Designing a minibinder against a Psychroflexus IPExxxVDY family protein

The target is an IPExxxVDY family protein from Psychroflexus, or possibly one domain of it.

Target sequence: MDDSCNEDFKLISIQTSLEAHQVAYLINKYFKVSFKRSDKDLQLKYNEQERASFICFDFYDSHWDCQMFLVSNKCFIETLITKNDDFLFDHHSTQTFYLLKNLKHTDYLIKVEDEMNIFDSAKILKILHQINGIQSASLIDQSLIVNPEYLIFK

Starting binder sequence: EILERYVNGDRYDERVEEEAVKYIYKRVSGEDIESDEELEEIIENFEEYYDKVESFIEEEVEDYEELSELEIENITYTFKFILQEYLRNR

The predicted pose of the binder on its target:
């Protein structure tokens, strides 16, 4: 049998227009959990000058003995190109970075470290679809993850 | 939200949320909450309460100075969102 860390977790995709703290609140409320803002964001370095920080919440579920993370899949970096009047108003540029770039429609990810494979993802997905403000949720097939090393939360 | 983590520990609890809402209302308004109508007034006129809610968040969030202005604004409006959801579920 392969000894792979990737098979020890489940990954859920969430599509929503809600802000990260609002999503965390709703998840806490409807799943009876307690995600809290992580001490540090998940950071990816693309090169010496480009880094992205993704908002992260974590919760250790003592009931199932599993660590959970809620993380943003998108990071928006705003650059004010000019405080000028080459037209009629200030102009700025927004650049979007993705944690999992092959999942550009995903706004948030839930990672569940499920070593004993007991986490009921179907029940969680059913609840997520009933939450007002969450547009869609689905279980991610781990074979579709291009950069699994980006999912190492510490 | 923050109080719920400190008081309850592991899991979301409606009773803890109710006590947290009452606590925050008292800190923002200076008075004990008496009715849902007082919460509705804060929601409808949230811009008038924004600075007081933001000041409360500054006092309660451990690393407030490390947060961006955008995240602070998002947290402040998340309080409004929580009040709306609290009333919707009553």

Every structure and every effect on binding described here is a computer prediction, not a measurement.

Might you tell whether Arg11Asp with Glu14Asp weakens the starting binder, our first template?

Result: Yes, it is predicted to be weaker, so the template stays. The binder's loop residue Arg11 forms a salt bridge with target Asp61, hydrogen-bonds to the Lys32 backbone and rests against Lys32 and His63. Asp11 only grazes Ser34, and binder Tyr12 loses its backbone hydrogen bond to target Val33. Position 14 makes no lasting contact either way, so losing the long, positive arginine is the likelier cause.

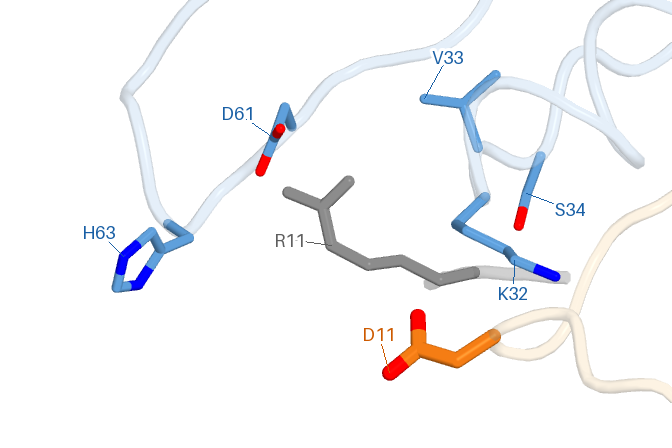
Arg11Asp near target Lys32, Asp61 and His63, with the old side chain gray, the new one orange and target residues blue. Throughout, dashed lines are the polar contacts of just the one model drawn; the text follows the consensus of the predictions, so the two can differ.

How does predicted affinity change with Arg5Met and Asp10Ala?

Result: It falls. Position 5 stays off the target, while Ala10 cannot make the hydrogen bond that Asp10 forms with target Ser62. The neighboring Arg11 and Tyr12 also lose their links to target Asp61 and Val33, suggesting an unsettled binder loop.

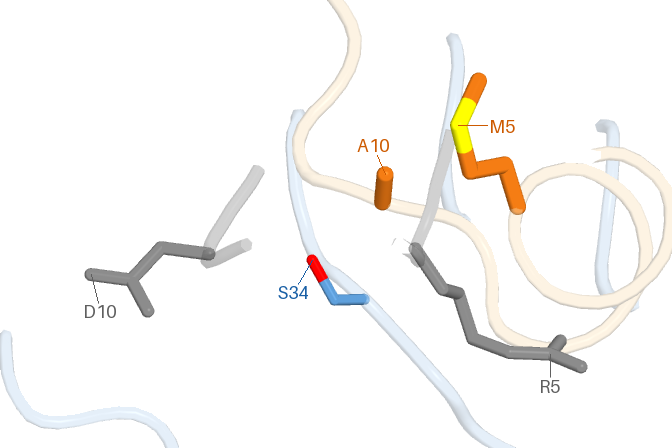
Asp10Ala and Arg5Met, with target Ser34.

Is Glu4Val with Arg5Thr an upgrade?

Result: Yes, a predicted upgrade, and this mutant becomes the template. Both positions lie in the binder's first helix and have no steady contact with the target before or after, so contacts do not explain the gain.

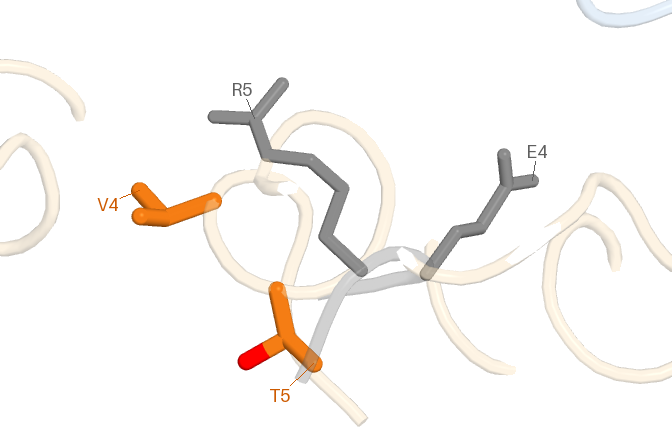
Arg5Thr and Glu4Val, with no target residue near enough to show.

Is binding diminished in the Arg11Tyr, Glu17Arg mutant?

Result: Yes, predicted binding is greatly diminished. Tyr11 abandons the site around target Asp61 and lies against Tyr25 as the binder shifts. Glu17, in the binder's second helix, hydrogen-bonds to target Tyr25, whereas Arg17 loses that bond and brings a positive charge close to target Lys29. Both charge changes look unfavorable, but their effects cannot be separated.

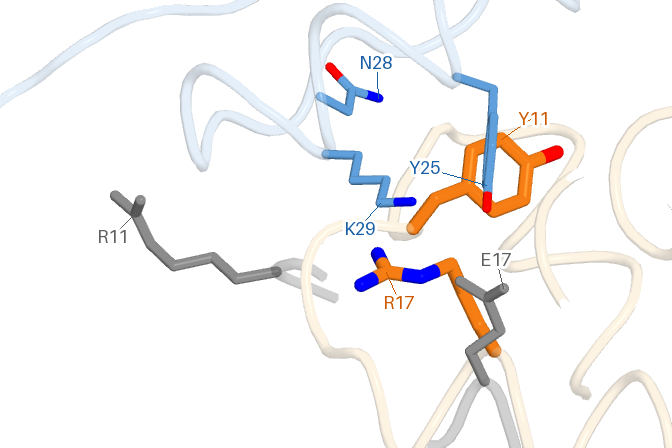
Arg11Tyr and Glu17Arg, with target Tyr25, Asn28 and Lys29.

Would you expect Phe81Val with Ile82Thr to make a weaker binder?

Result: Yes, far weaker in the prediction, with no reliable placement on the target. In the template's fourth helix, Phe81 covers target Leu18, Gln22, Tyr25 and Leu26, and Ile82 also leans on Tyr25. A short valine and a polar threonine probably leave this largely hydrophobic patch poorly covered.

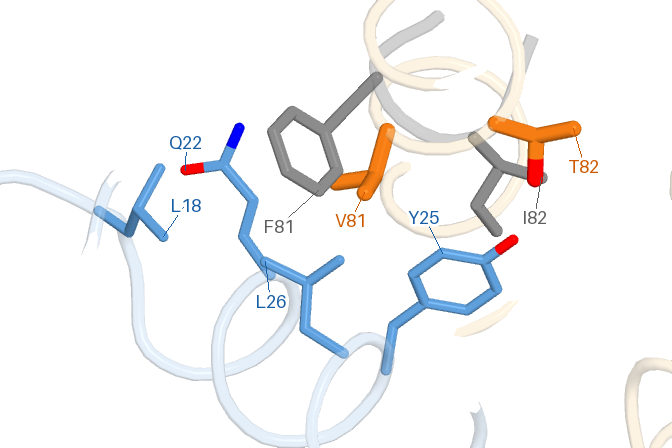
Phe81Val and Ile82Thr, with target Leu18, Gln22, Tyr25 and Leu26.

What do Asp10Asn, Ile82Lys and Glu85Lys do to predicted affinity?

Result: It drops sharply, and the binder's position becomes uncertain. Asp10 only brushes the target in this template, but Ile82 sits against target Tyr25 and Glu85 against Tyr25 and Leu26. Lysines here would put positive charge on that patch and near target Lys29, a plausible source of the loss.

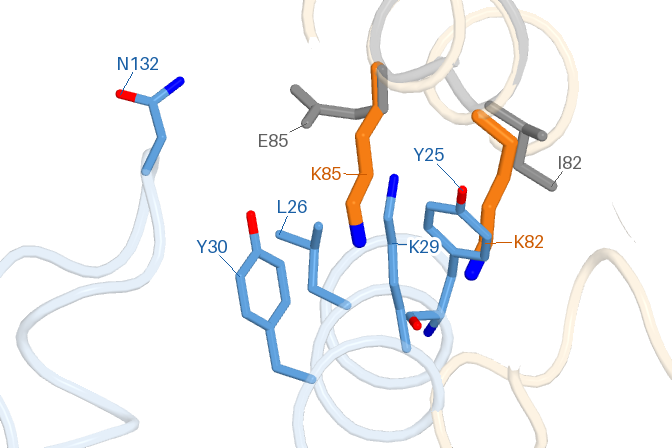
Glu85Lys and Ile82Lys, with target Tyr25, Leu26, Lys29 and Tyr30.

Does Asp10Asn with Tyr12Asp count as an upgrade?

Result: No, it is a predicted downgrade. The binder's Tyr12 ring nestles against target Asn28, Lys29 and Lys32, while neither Asp12 nor Asn10 holds a contact. The binder shifts, and Arg11 lets go of target Asp61. Despite the nearby lysines, a short acid seems a poor replacement for a broad ring.

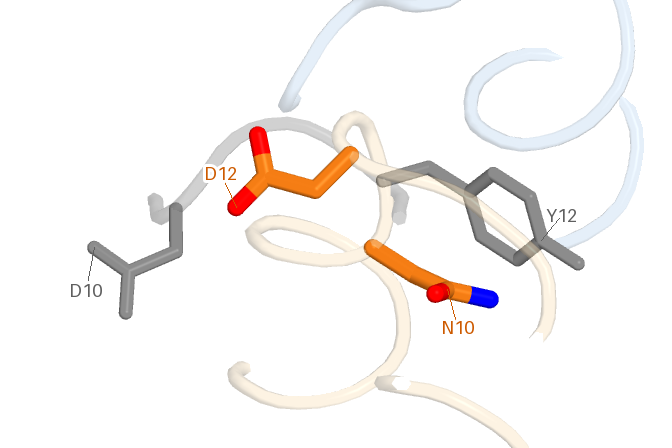
Tyr12Asp and Asp10Asn, with no target residue near enough to show.

Do Glu14Met and Glu17Ile diminish binding?

Result: Yes, predicted binding is much diminished, and no dependable complex emerges. Glu14 merely grazes target Lys32, but Glu17 both touches and hydrogen-bonds to target Tyr25. An isoleucine side chain cannot form that bond, which makes position 17 the stronger suspect.

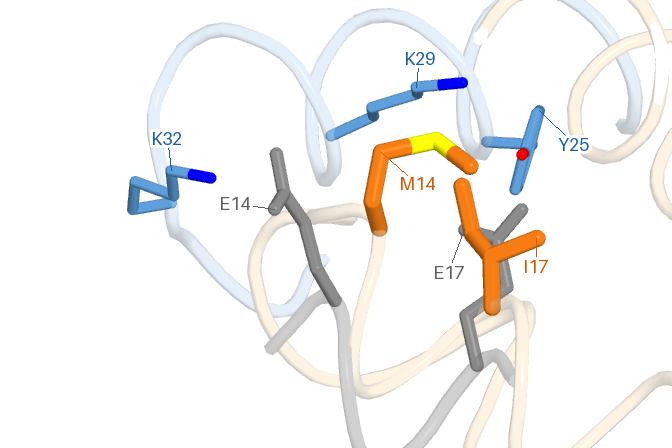
Glu17Ile and Glu14Met, with target Tyr25, Lys29 and Lys32.

Can you tell whether Phe56Ile, Tyr64Phe and Asn74His together weaken the binder?

Result: Not weaker; it is predicted to be stronger, and becomes the template. Positions 56 and 64, in the binder's third helix, stay clear of the target. His74, in the fourth, touches and hydrogen-bonds to target Glu19 just as Asn74 does. The contacts offer no explanation, and no single substitution can take the credit.

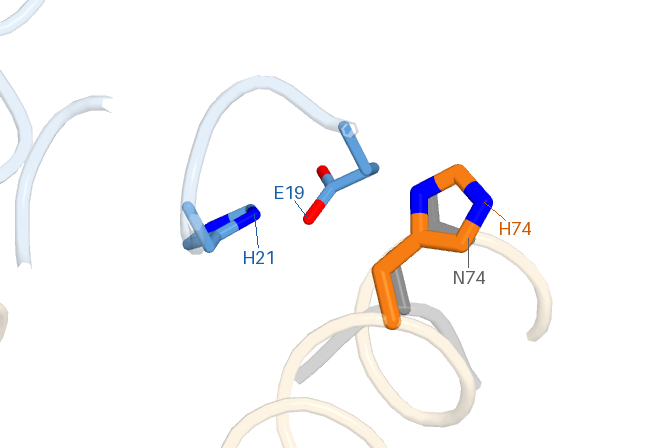
Asn74His, with target Glu19 and His21.

Which way does predicted affinity move with Glu17Lys, Thr78Val and Glu85Pro?

Result: Steeply down, with no trustworthy bound arrangement. The mutant gives up Glu17, which hydrogen-bonds to target Tyr25, and alters Thr78, which rests on target His21. Proline, lacking a backbone amide hydrogen, may also distort the fourth helix where Glu85 meets target Tyr25 and Leu26. Any of these could contribute.

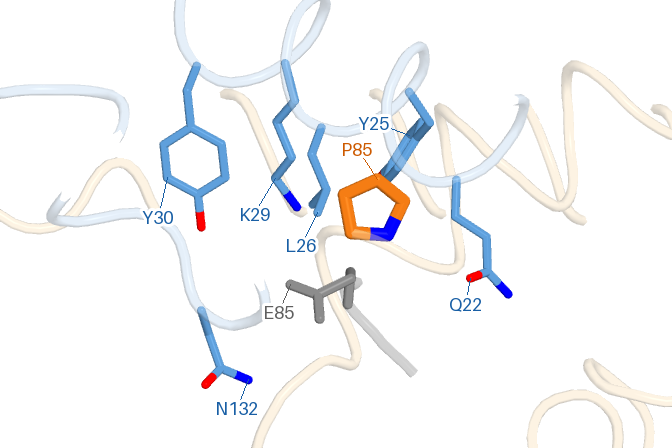
Glu85Pro, with target Tyr25, Leu26, Lys29 and Tyr30.

Is Arg11Ile with His74Asn an upgrade?

Result: No, the prediction is a downgrade. Asn74 keeps the histidine's contacts with target Glu19. Ile11 makes a backbone hydrogen bond to target Ser34 but forfeits the arginine's hold on Lys32, Phe59, Asp61 and His63, and binder Tyr12 loosens too. Bulk alone apparently cannot replace arginine's charge and hydrogen bonds, though the mutant also reverses part of the previous gain.

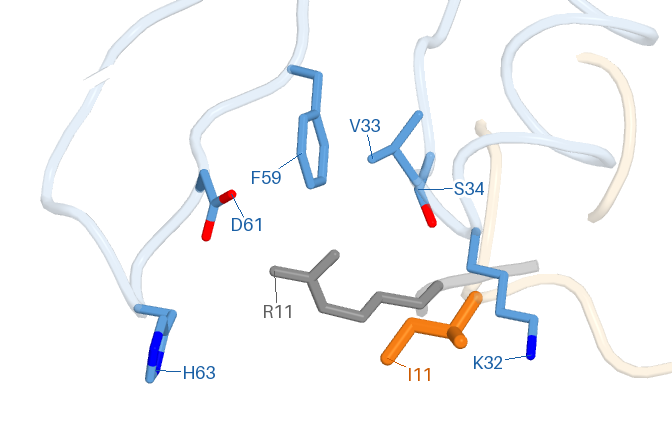
Arg11Ile, with target Lys32, Ser34, Phe59, Asp61 and His63.

Is binding diminished by Tyr6Leu, His74Asn and Ile75Tyr?

Result: Yes, by a wide predicted margin. Ile75 sits against target His21, whereas Tyr75 finds no lasting partner. Position 6 is marginal before and after, and Asn74 touches target Glu19 without a hydrogen bond. The binder shifts and Arg11 parts from target Lys32 and Asp61, perhaps because the larger tyrosine fits poorly beside His21.

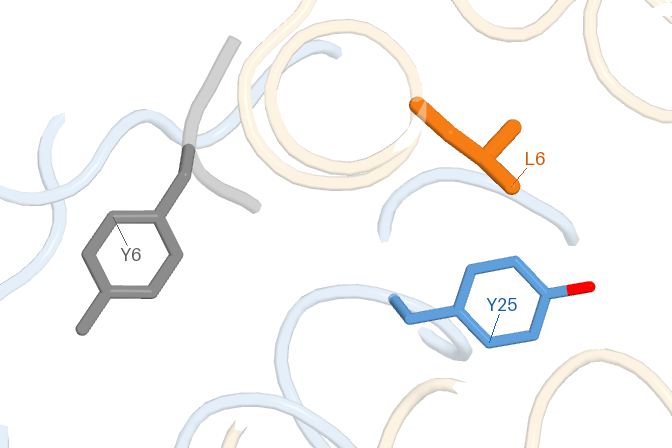
Tyr6Leu, with target Tyr25.

Would you say Glu71Lys with Ile82Ala makes a weaker binder?

Result: Not weaker; it is predicted to be far stronger, and becomes the template. Glu71 contacts target His21 and forms a salt bridge with Arg37. Lys71 instead pairs with Asp39 and hydrogen-bonds to the Arg37 backbone, while Ala82 still touches target Tyr25.

The binder settles into a new position. Its Gly9 gains backbone hydrogen bonds to target Ser34 and Lys36, and its Tyr12 gains a hydrogen bond to Lys29. Binder Ile75 leaves target His21, and His74 trades Glu19 for His21, Lys36, Arg37 and Phe57. The new charge pair and the smaller side chain may both encourage this fit, but neither is tested alone.

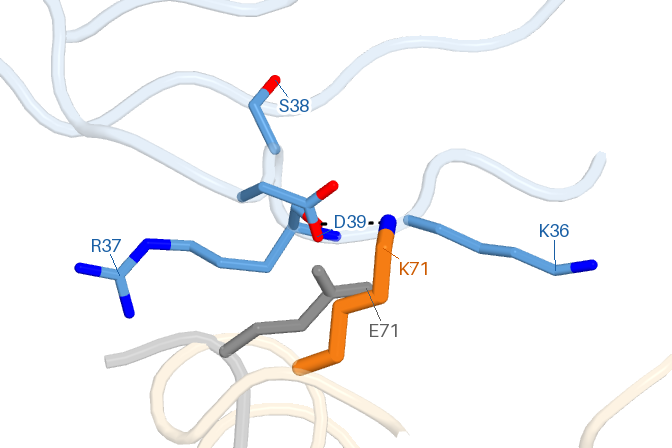
Glu71Lys, with target Lys36, Arg37, Ser38 and Asp39.

What happens to predicted affinity with Glu17Ala, Phe81Lys and Glu85Thr?

Result: It plunges, and the binder has no convincing placement. All three template residues touch target Tyr25. Phe81 now also meets His21 and Gln22, and Glu85 forms a salt bridge with Lys29. Removing a ring and two acids while adding a lysine probably strips this surface of both packing and charge complementarity.

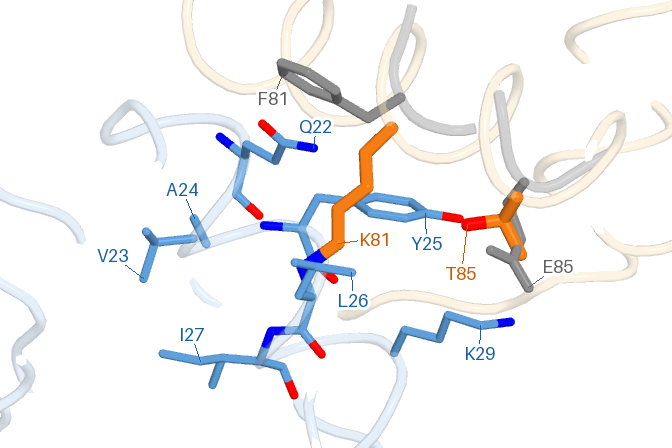
Phe81Lys and Glu85Thr, with target Gln22, Tyr25, Leu26 and Lys29.

Is Ser68Asn with Ala82Leu an upgrade?

Result: No, a predicted downgrade. Ser68, in a binder loop, touches and hydrogen-bonds to target Asp39, while Asn68 offers only a bond to its backbone. Leu82 still meets target Tyr25, but binder Glu73 and Phe81 lose contact with His21, and Tyr12 loses its hydrogen bond to Lys29. The new fit may leave little room for larger side chains at one or both sites.

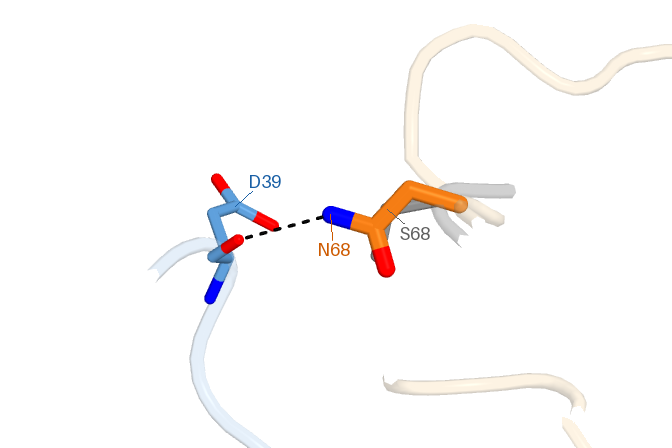
Ser68Asn, with target Asp39.

Does the Glu17Trp, Leu70Met mutant show diminished binding?

Result: Yes, severely so in the prediction, which cannot place it reliably. In the template, Leu70 lies against target Arg37 and Lys40. Methionine is a fairly mild replacement, so suspicion falls more on the bulky tryptophan displacing Glu17 beside target Tyr25.

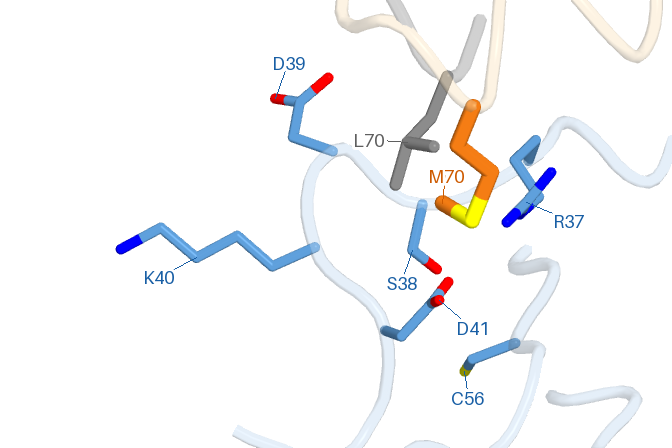
Leu70Met, with target Arg37, Asp39 and Lys40.

Might Tyr12Leu, Lys71Glu and His74Leu make this a weaker binder?

Result: Yes, much weaker by prediction, with no credible docking. Leucines cannot reproduce the side-chain hydrogen bonds from Tyr12 to target Lys29 or from His74 to the Arg37 backbone. Glu71, tolerated in the earlier arrangement, would face the like charge of target Asp39 in this one. The loss cannot be assigned to any one of them.

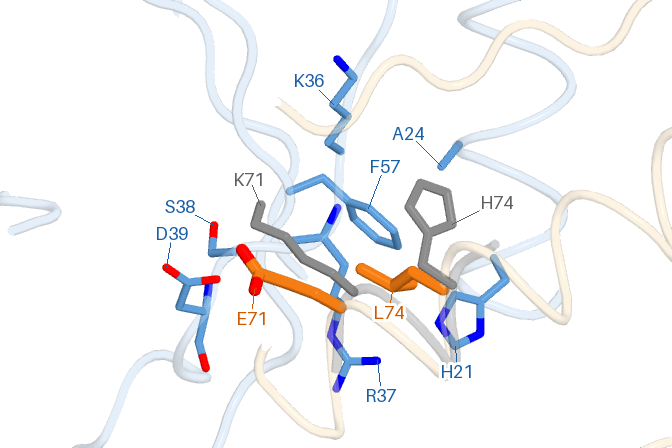
His74Leu and Lys71Glu, with target His21, Arg37, Asp39 and Phe57.

The best design overall carries Glu4Val, Arg5Thr, Phe56Ile, Tyr64Phe, Glu71Lys, Asn74His and Ile82Ala. It is predicted to bind far better than the start, with a confidently modelled interface.

Final binder sequence: EILVTYVNGDRYDERVEEEAVKYIYKRVSGEDIESDEELEEIIENFEEYYDKVESIIEEEVEDFEELSELKIEHITYTFKFALQEYLRNR

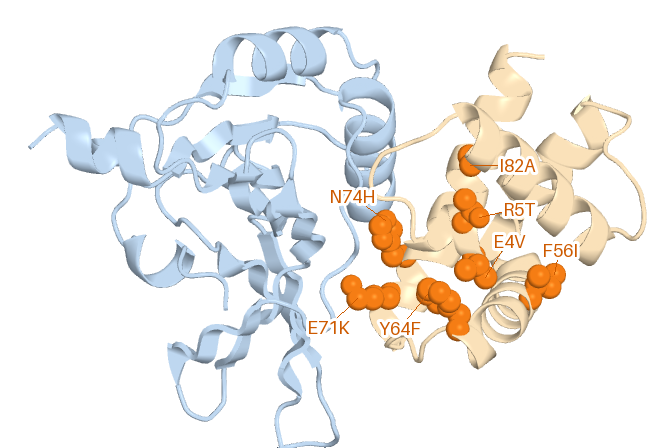
The final complex, with the target pale blue, the binder pale orange and side chains that differ from the start as orange spheres.

What does this target want from a binder? Since every mutant combines substitutions, preferences at single positions remain inferences. Against the target helix bearing His21, Tyr25 and Lys29, the predictions favor an aromatic ring at binder position 81, a small side chain at 82, and glutamates at 17 and 85 to engage Tyr25 and Lys29.

In the binder's first loop, they favor Arg11 reaching target Asp61 and Tyr12 lying along Asn28, Lys29 and Lys32, supported by backbone hydrogen bonds to the target's Val33, Ser34 and Lys36. Around target Arg37 and Asp39, they favor a small hydroxyl at 68, leucine at 70, lysine at 71 and a hydrogen-bonding ring such as histidine at 74.

The predictions argue against replacing Arg11, Tyr12, Glu17 or Phe81, since every mutant that does so fares worse. They also disfavor added positive charge near target Tyr25 and Lys29, an acid facing Asp39, and proline in the binder's fourth helix.